# Reshaping a minibinder against ribonuclease VapC

The binder covers a surface of the bacterial ribonuclease VapC where several helices and their adjoining loops meet. Aromatic and aliphatic side chains lie together there, bordered by arginines, glutamates and exposed backbone.

Target sequence: MSLFVDTSVWSLFLRRDQPADLPEIVALRRALESGERIVMTGLVLQELLQGFSGPKAREQIIDRFAAFPLLAANREDYIAAAALRNDCRKHGVQSGTIDALIAQLCVHHDLTLLTTDGDFSHIAKWCALRLWRQ

Starting binder, a helical protein of 69 residues: MSERFRRLVRRTRRRVREAVESPLAAERAKQSIAALLLRADQTGSPRLAALAERLAERFRRERERRRRR

The two are predicted to dock like this:
């Protein structure tokens, strides 16, 4: 199984006071221990670095995350993400520009999205997005 | 230390040993080291963090030697 792990899960996992019992944190822990493929975008890495103020913490994130592939969107991904967001809006689902892009990248690359953001459950009604579930 | 963590340590040691065999093996070792470091940090254990750092250092030294050849 290949996981796309977004900022919501990574930021909780990396906090010193992490909520150890959340199912998404347990899932990430297990994926790391089993050697499952873990993927993110450059936007996720950027958000993580913005959220950690200490230069030592930022250096550790840069070093450790260098091993994880960063997906880049191609032209077709941007076009499909825009169409997805428009489709969501037509059906009363408010999706962010970034959330639609993440959903599209997960569909394109056949990835399971691990997130704590409930908005993706609504987006998944309008695309072939797979969400990690307990 | 959990059994899953012990398995991760064993896999990481093996992949570090194998890393000199190919660029693909080196990438597998890098990913395994990153996973071990992240899990060790999560435990809060200085001993597990030191273990993970020793494996990371061993990997870096082997890559240094390979580049000189």
């Amino acid at each position: 199984m290949s996981l796309f792990v977004d900022t919501s899960v990574w930021s909780l996992f990396l906090r010193r006071d992490q909520p150890a019992d959340l199912p998404e944190i347990v899932a990430l822990r297990r994926a790391l221990e089993s050697g499952e493929r873990i993927v993110m975008t450059g936007l996720v890495l950027q958000e993580l670095l913005q959220g950690f103020s200490g230069p030592k913490a930022r250096e550790q994130i840069i070093d450790r995350f260098a091993a994880f592939p960063l997906l880049a969107a191609n032209r077709e991904d941007y076009i499909a993400a825009a169409a997805l967001r428009n489709d969501c809006r037509k059906h009363g689902v408010q999706s962010g520009t970034i959330d639609a892009l993440i959903a599209q990248l997960c569909v394109h690359h056949d990835l399971t999205l691990l997130t704590t953001d409930g908005d993706f459950s609504h987006i998944a009604k309008w695309c072939a997005l797979r969400l990690w579930r307990q | 230390m959990s059994e899953r963590f012990r398995r991760l340590v064993r896999r990481t040691r093996r992949r570090v040993r194998e890393a000199v065999e190919s660029p693909l093996a080196a990438e597998r070792a890098k990913q395994s080291i990153a996973a071990l470091l992240l899990r060790a940090d999560q435990t809060g254990s200085p001993r597990l963090a030191a273990l993970a750092e020793r494996l990371a250092e061993r990997f870096r030294r082997e890559r240094e030697r390979r580049r000189r050849r």

The binder's second helix makes most of the contacts. Nothing here is measured in a laboratory: both the structures and the effects of substitutions are computed. Each candidate is made from the best binder so far, called the reference, and compared with it.

## Leucine 38 to glutamine, arginine 39 to glutamate

Changing leucine 38 to glutamine and arginine 39 to glutamate gives a large predicted loss. In the starting binder, Leu38 reaches from the second helix into a pocket formed by the target's Trp10, Phe13, Leu32, Arg64 and Phe68, while Arg39 forms a salt bridge with target Glu33. The candidate cannot be placed reliably, plausibly because it offers a polar amide to a greasy pocket and an acid to another acid.

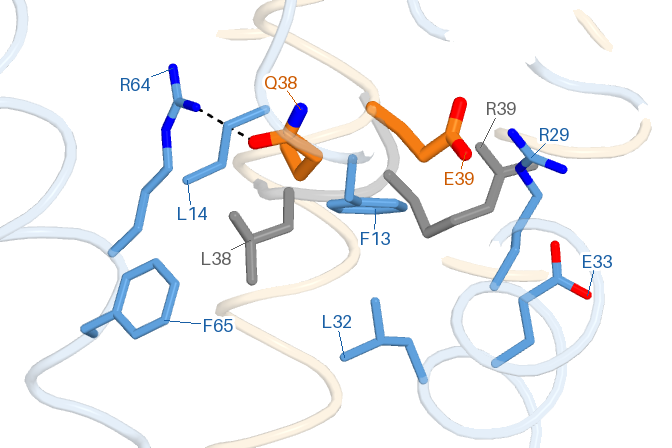
Leucine 38 to glutamine and arginine 39 to glutamate, with old side chains gray, new ones orange, and target residues including Phe13, Leu32 and Glu33 blue. The close-ups each come from a single predicted structure, whose polar contacts are dashed; some don't hold up in repeat predictions, and the text doesn't count them.

## Leucine 38 and arginine 39 to phenylalanine

Changing both leucine 38 and arginine 39 to phenylalanine gives a large predicted gain and a new reference. Binder Phe38 keeps the leucine's partners and also reaches target Leu14 and Phe65. Binder Phe39 lies against target Arg29, Leu32 and Glu33, giving up the salt bridge but removing a positive charge from beside Arg29. Better nonpolar burial and less repulsion are likely reasons, though the two substitutions cannot be separated here.

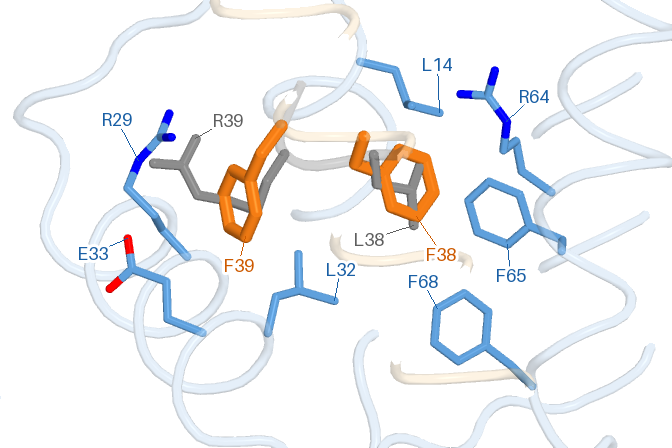
Leucine 38 and arginine 39 to phenylalanine, with target Leu14, Arg29, Leu32 and Phe65.

## Lysine 30 to histidine, leucine 37 to phenylalanine

With lysine 30 changed to histidine and leucine 37 to phenylalanine, the candidate is predicted to bind better, and both are kept. On the second helix, His30 touches target Ala66 as well as Ala67, and Phe37 takes over the leucine's place against target Arg64. Either ring may offer a broader packing surface.

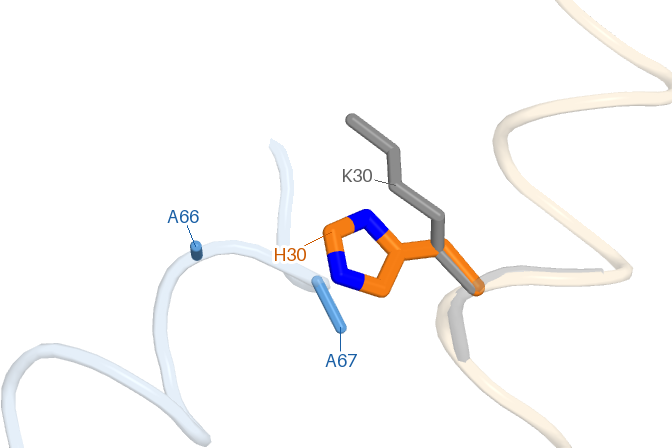
Lysine 30 to histidine, beside target Ala66 and Ala67.

## Glutamine 31 to methionine, phenylalanine 39 to alanine

Taking glutamine 31 to methionine and phenylalanine 39 to alanine causes a large predicted loss. The reference's Gln31 hydrogen-bonds to the backbone of target Glu36 and Ile38. Methionine rests along that loop but has no amide to make those bonds. Binder Ala39, meanwhile, no longer holds contact with target Arg29, Leu32 or Glu33. Either change could be costly.

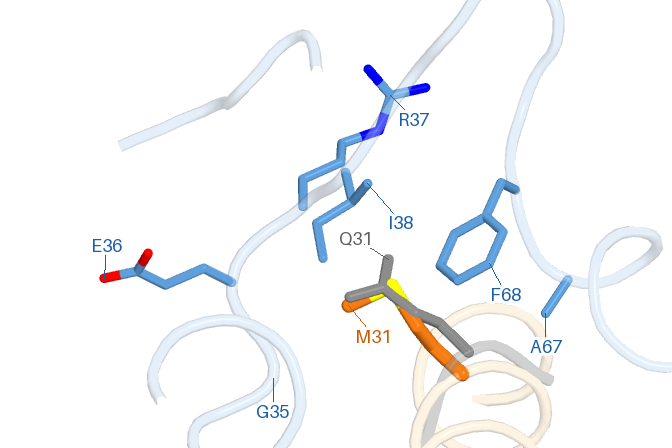
Glutamine 31 to methionine, by the target loop from Gly35 to Ile38.

## Phenylalanine 38 to isoleucine, phenylalanine 39 to valine

This candidate changes phenylalanine 38 to isoleucine and phenylalanine 39 to valine, and is predicted to bind much worse. Binder Ile38 misses target Trp10, Leu14 and Phe65, and Val39 falls short of target Arg29. Both replacements are hydrophobic, which suggests that reach and shape matter too. New polar contacts elsewhere do not compensate.

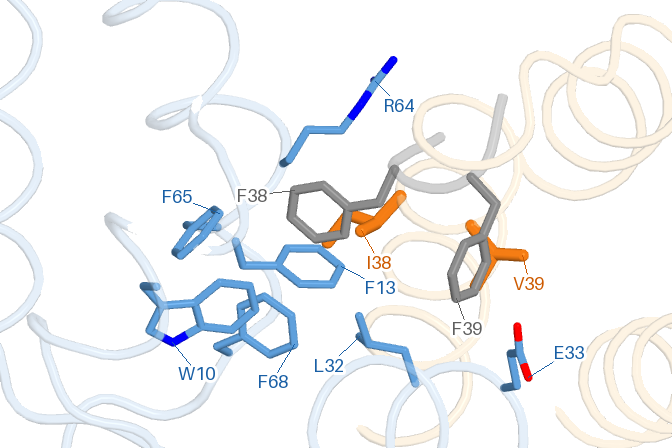
Phenylalanine 38 to isoleucine and phenylalanine 39 to valine, with target Trp10, Phe13, Leu32 and Glu33.

## Arginine 4 to histidine, histidine 30 and alanine 35 to leucine

Together, arginine 4 to histidine, histidine 30 to leucine and alanine 35 to leucine produce a large predicted loss. Position 4, on the first helix, loses its salt bridge to target Glu33, and position 30 loses target Ala66. Binder Leu35 adds target Glu33 to its contact with Leu32, but binder Gln31 trades its hydrogen bonds to the target's Glu36 and Ile38 for one to Ala67. Extra bulk at 35 may shift the helix.

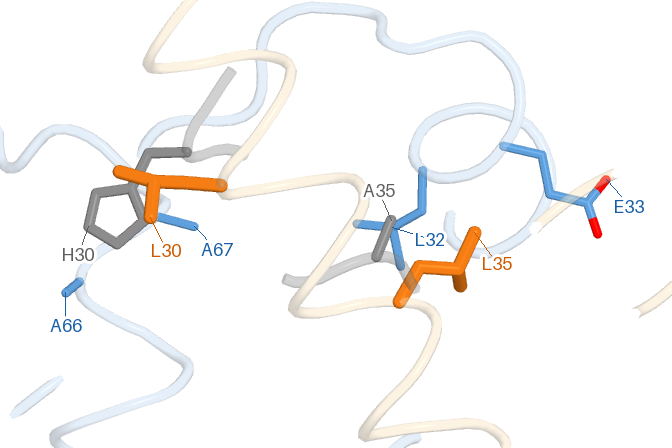
Histidine 30 and alanine 35 to leucine, with target Leu32, Glu33, Ala66 and Ala67.

## Glutamate 27 to tyrosine, glutamine 31 to serine, phenylalanine 38 to valine

Changing glutamate 27 to tyrosine, glutamine 31 to serine and phenylalanine 38 to valine brings a large predicted loss. No dependable binding geometry emerges, so only the old contacts guide interpretation. Tyrosine cannot reproduce binder Glu27's salt bridge with target Arg37, serine is probably too short to reach the loop backbone, and valine would fill less of the pocket.

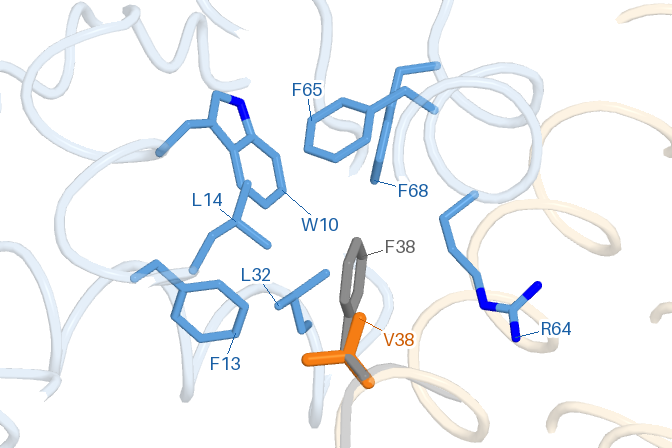
Phenylalanine 38 to valine, overlaid on the reference's pose among target Trp10, Phe13, Leu32 and Phe68.

## Leucine 24 to methionine, glutamine 42 to serine

With leucine 24 changed to methionine and glutamine 42 to serine, the binder is predicted to bind worse. Position 24 only grazes target Arg37 in either form. The clearer change is farther along the second helix, where Gln42 rests against target Phe13 and the shorter serine finds no lasting partner.

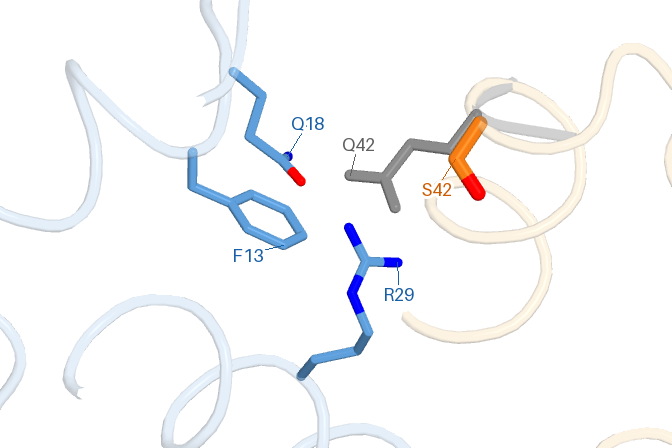
Glutamine 42 to serine, near target Phe13, Gln18 and Arg29.

## Arginine 11 to leucine, leucine 24 to glutamate

Taking arginine 11 to leucine and leucine 24 to glutamate yields a predicted gain, and this candidate becomes the reference. On the first helix, Arg11 hydrogen-bonds to the backbone of target Glu33, whereas Leu11 only brushes the target from Glu33 to Gly35. Binder Glu24 makes no persistent contact. These contacts do not explain the gain.

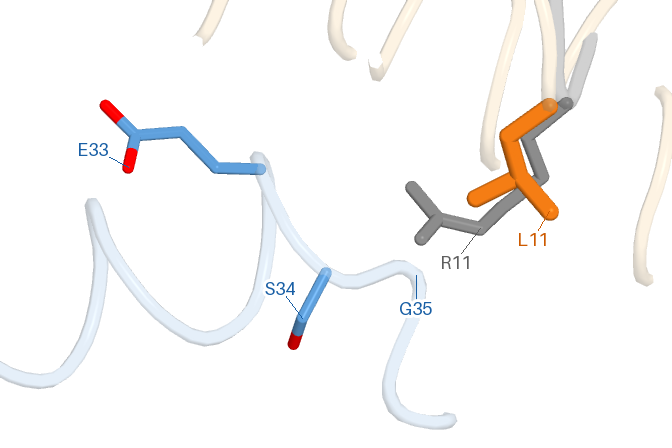
Arginine 11 to leucine, opposite target Glu33, Ser34 and Gly35.

## Glutamine 31 to phenylalanine, phenylalanine 37 to tyrosine

Pairing glutamine 31 to phenylalanine with phenylalanine 37 to tyrosine results in a large predicted loss. Binder Phe31 meets target Arg37, Ala67, Phe68 and Pro69 but forfeits the backbone hydrogen bonds, and binder His30 loses target Ala66. Binder Tyr37 still leans on target Arg64, so the missing amide at 31 is the likelier cause.

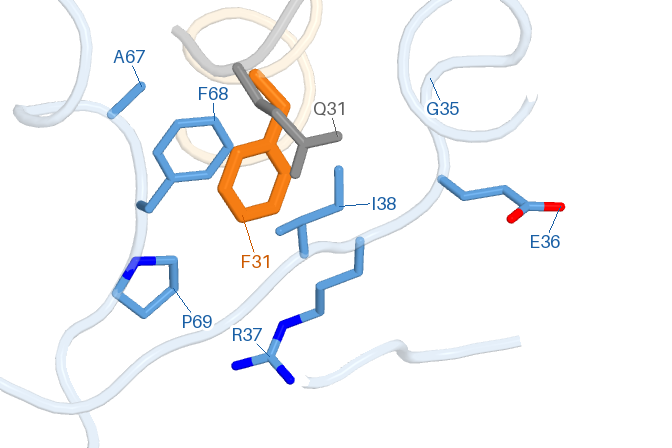
Glutamine 31 to phenylalanine, with target Glu36, Arg37, Ile38 and Phe68.

## Arginine 15 to glutamine, alanine 35 to valine

This candidate changes arginine 15 to glutamine and alanine 35 to valine, and is predicted to bind much worse. The first helix loses the hydrogen bond from Arg15 to the backbone of target Gly35. Binder Val35 touches target Leu32 as alanine does, but binder Phe38 no longer reaches that leucine, perhaps because the branched valine props the surfaces apart.

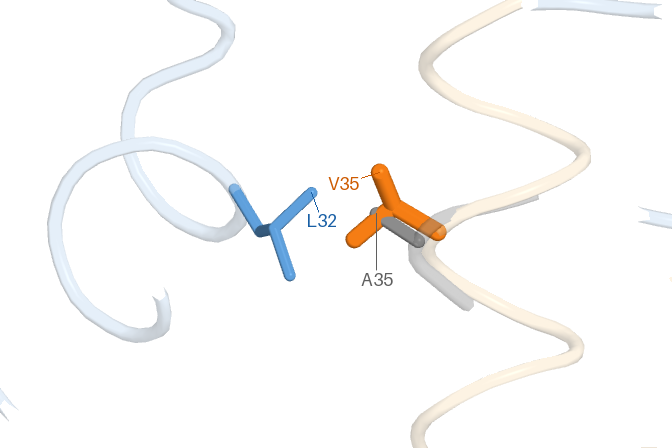
Alanine 35 to valine, beside target Leu32.

## Alanine 35 to isoleucine, phenylalanine 39 to valine

For alanine 35 to isoleucine with phenylalanine 39 to valine, the outcome is a large predicted loss. Both original residues lie against target Leu32, a helical turn apart. Enlarging one and shrinking the other may spoil the fit around it, but the candidate's placement is too uncertain to tell.

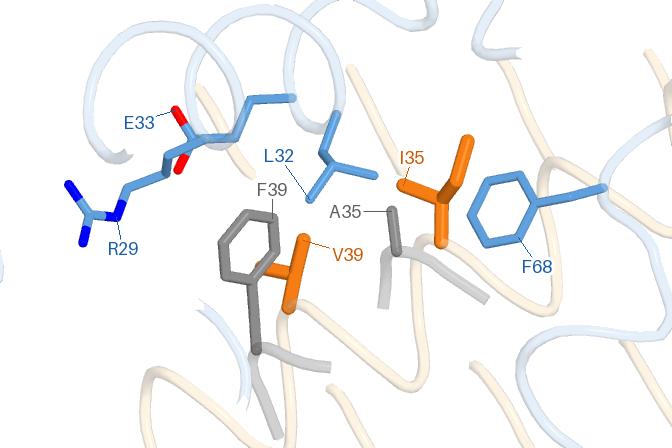
Alanine 35 to isoleucine and phenylalanine 39 to valine, with target Arg29, Leu32, Glu33 and Phe68.

## Arginine 10 to glutamate, histidine 30 to arginine, serine 32 to aspartate

Changing arginine 10 to glutamate, histidine 30 to arginine and serine 32 to aspartate gives a predicted loss. Position 10 has no regular target partner either way. Binder Arg30 keeps target Ala67 but loses Ala66, and binder Asp32 brings a charge near target Gly35. Packing also lapses between binder Arg15 and that glycine, and between binder Phe38 and target Leu32, so the cost may be spread out.

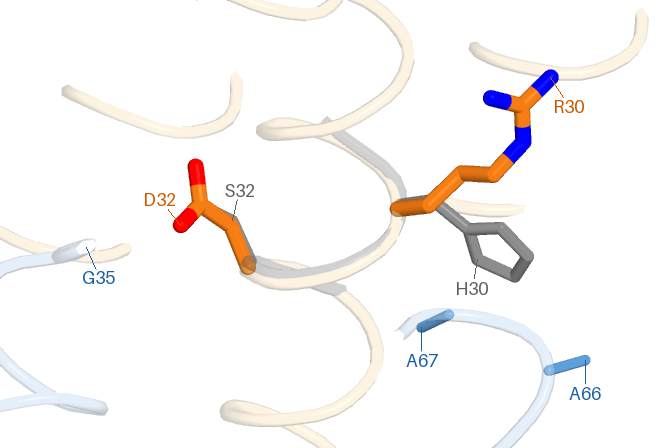
Histidine 30 to arginine and serine 32 to aspartate, with target Gly35, Ala66 and Ala67.

## Phenylalanine 39 to asparagine, aspartate 41 to isoleucine

With phenylalanine 39 changed to asparagine and aspartate 41 to isoleucine, the candidate is predicted to bind far worse. Binder Asn39 hydrogen-bonds to the backbone of target Leu32 but lacks the ring's broad packing. Binder Ile41 touches target Arg64 without the aspartate's salt bridge. Both exchanges may contribute.

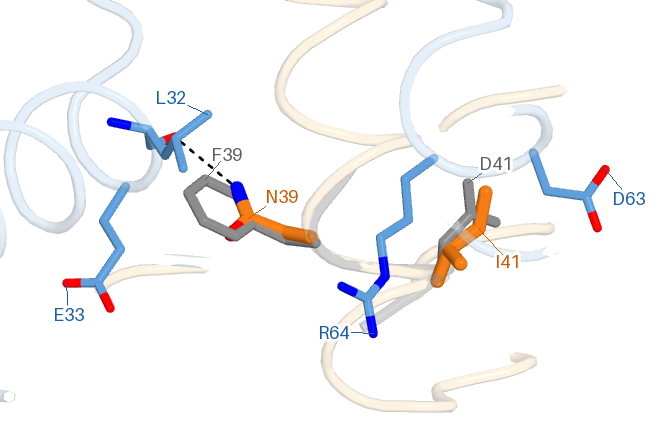
Phenylalanine 39 to asparagine and aspartate 41 to isoleucine, with the old binder overlaid on the new pose near target Leu32, Glu33 and Arg64.

## Phenylalanine 5 to leucine, serine 32 to threonine, phenylalanine 38 to leucine

Together, phenylalanine 5 to leucine, serine 32 to threonine and phenylalanine 38 to leucine produce a predicted gain, and all are carried forward. Position 5 loses a glancing contact with target Glu33, and Thr32 skims target Gly35. Binder Leu38 retains only target Trp10, Leu32 and Arg64, so the contacts offer no clear reason for the gain. The pocket evidently does not require a ring, which hints that Phe39 mattered in the earlier double phenylalanine candidate.

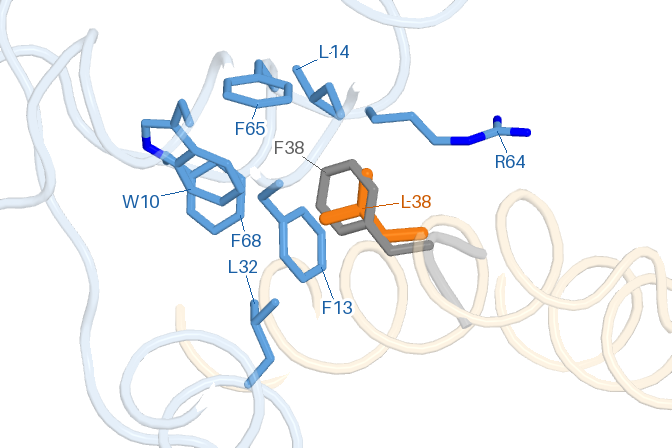
Phenylalanine 38 to leucine, among target Trp10, Phe13, Leu32 and Arg64.

## Arginine 4 to histidine, leucine 11 to glutamine, leucine 38 to proline

Taking arginine 4 to histidine, leucine 11 to glutamine and leucine 38 to proline causes a large predicted loss, with no trustworthy model of the complex. In the reference, Arg4 lies against target Arg30 and Glu33, Leu11 is peripheral, and Leu38 occupies the pocket. Proline is the main suspect, since it lacks a backbone amide hydrogen and could disrupt the second helix.

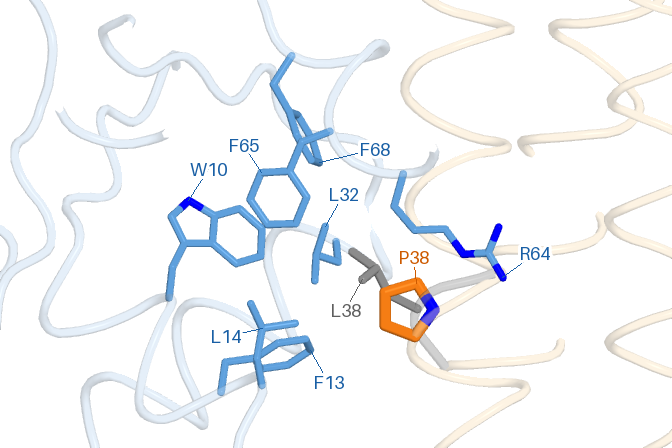
Leucine 38 to proline, overlaid on the reference's pose among target Trp10, Leu32 and Arg64.

## Leucine 11 and alanine 35 to isoleucine

With both leucine 11 and alanine 35 changed to isoleucine, the binder is predicted to bind much worse. Binder Ile11 now meets target Glu33, and Ile35 reaches target Trp10 and Phe68 as well as Leu32. However, binder Leu38 loses target Leu32, much as Phe38 does beside Val35. Added bulk at 35 may come at the expense of its neighbour's fit.

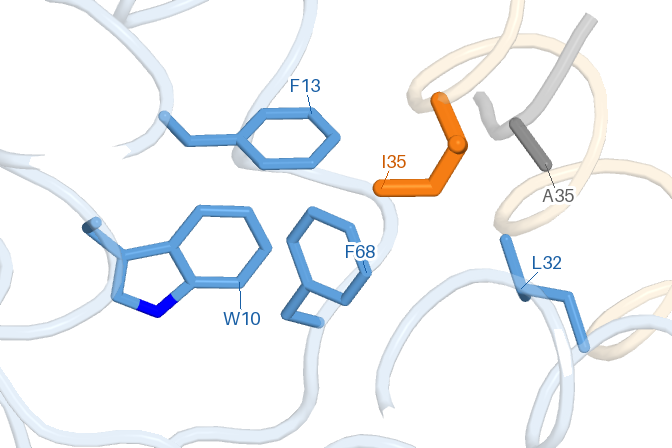
Alanine 35 to isoleucine, with target Trp10, Phe13, Leu32 and Phe68.

## What VapC wants from a binder

The best design, a large predicted gain over the start with a confidently modelled interface, carries phenylalanine 5 to leucine, arginine 11 to leucine, leucine 24 to glutamate, lysine 30 to histidine, serine 32 to threonine, leucine 37 to phenylalanine and arginine 39 to phenylalanine. Position 38 is leucine again.

Final sequence: MSERLRRLVRLTRRRVREAVESPEAAERAHQTIAALFLFADQTGSPRLAALAERLAERFRRERERRRRR

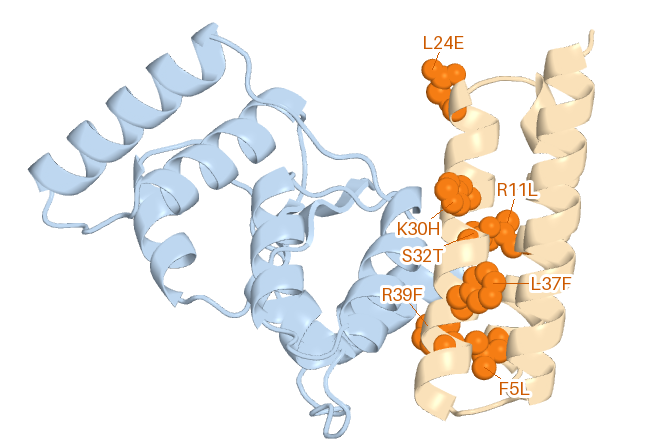
The final complex, with the target pale blue, the binder pale orange and side chains that differ from the start as orange spheres.

Because substitutions always come in groups, preferences at individual positions are inferences. The predictions favor a nonpolar centre on the binder's second helix: leucine or phenylalanine at 38 in the pocket by target Trp10, phenylalanine at 39 across target Arg29, Leu32 and Glu33, and a small alanine at 35 against target Leu32.

Around that centre, they favor binder Gln31 and Arg15 for hydrogen bonds to the target's loop backbone, and acids at 27 and 41 to pair with target Arg37 and Arg64. Binder His30 covers target Ala66 and Ala67, binder Phe37 rests on target Arg64, and binder Gln42 reaches target Phe13.

The predictions disfavor candidates that enlarge position 35, remove the amide at 31 or the ring at 39, or put glutamine, proline, valine or isoleucine at 38. Matching the target's local shape and polarity appears to matter more than simply adding contacts.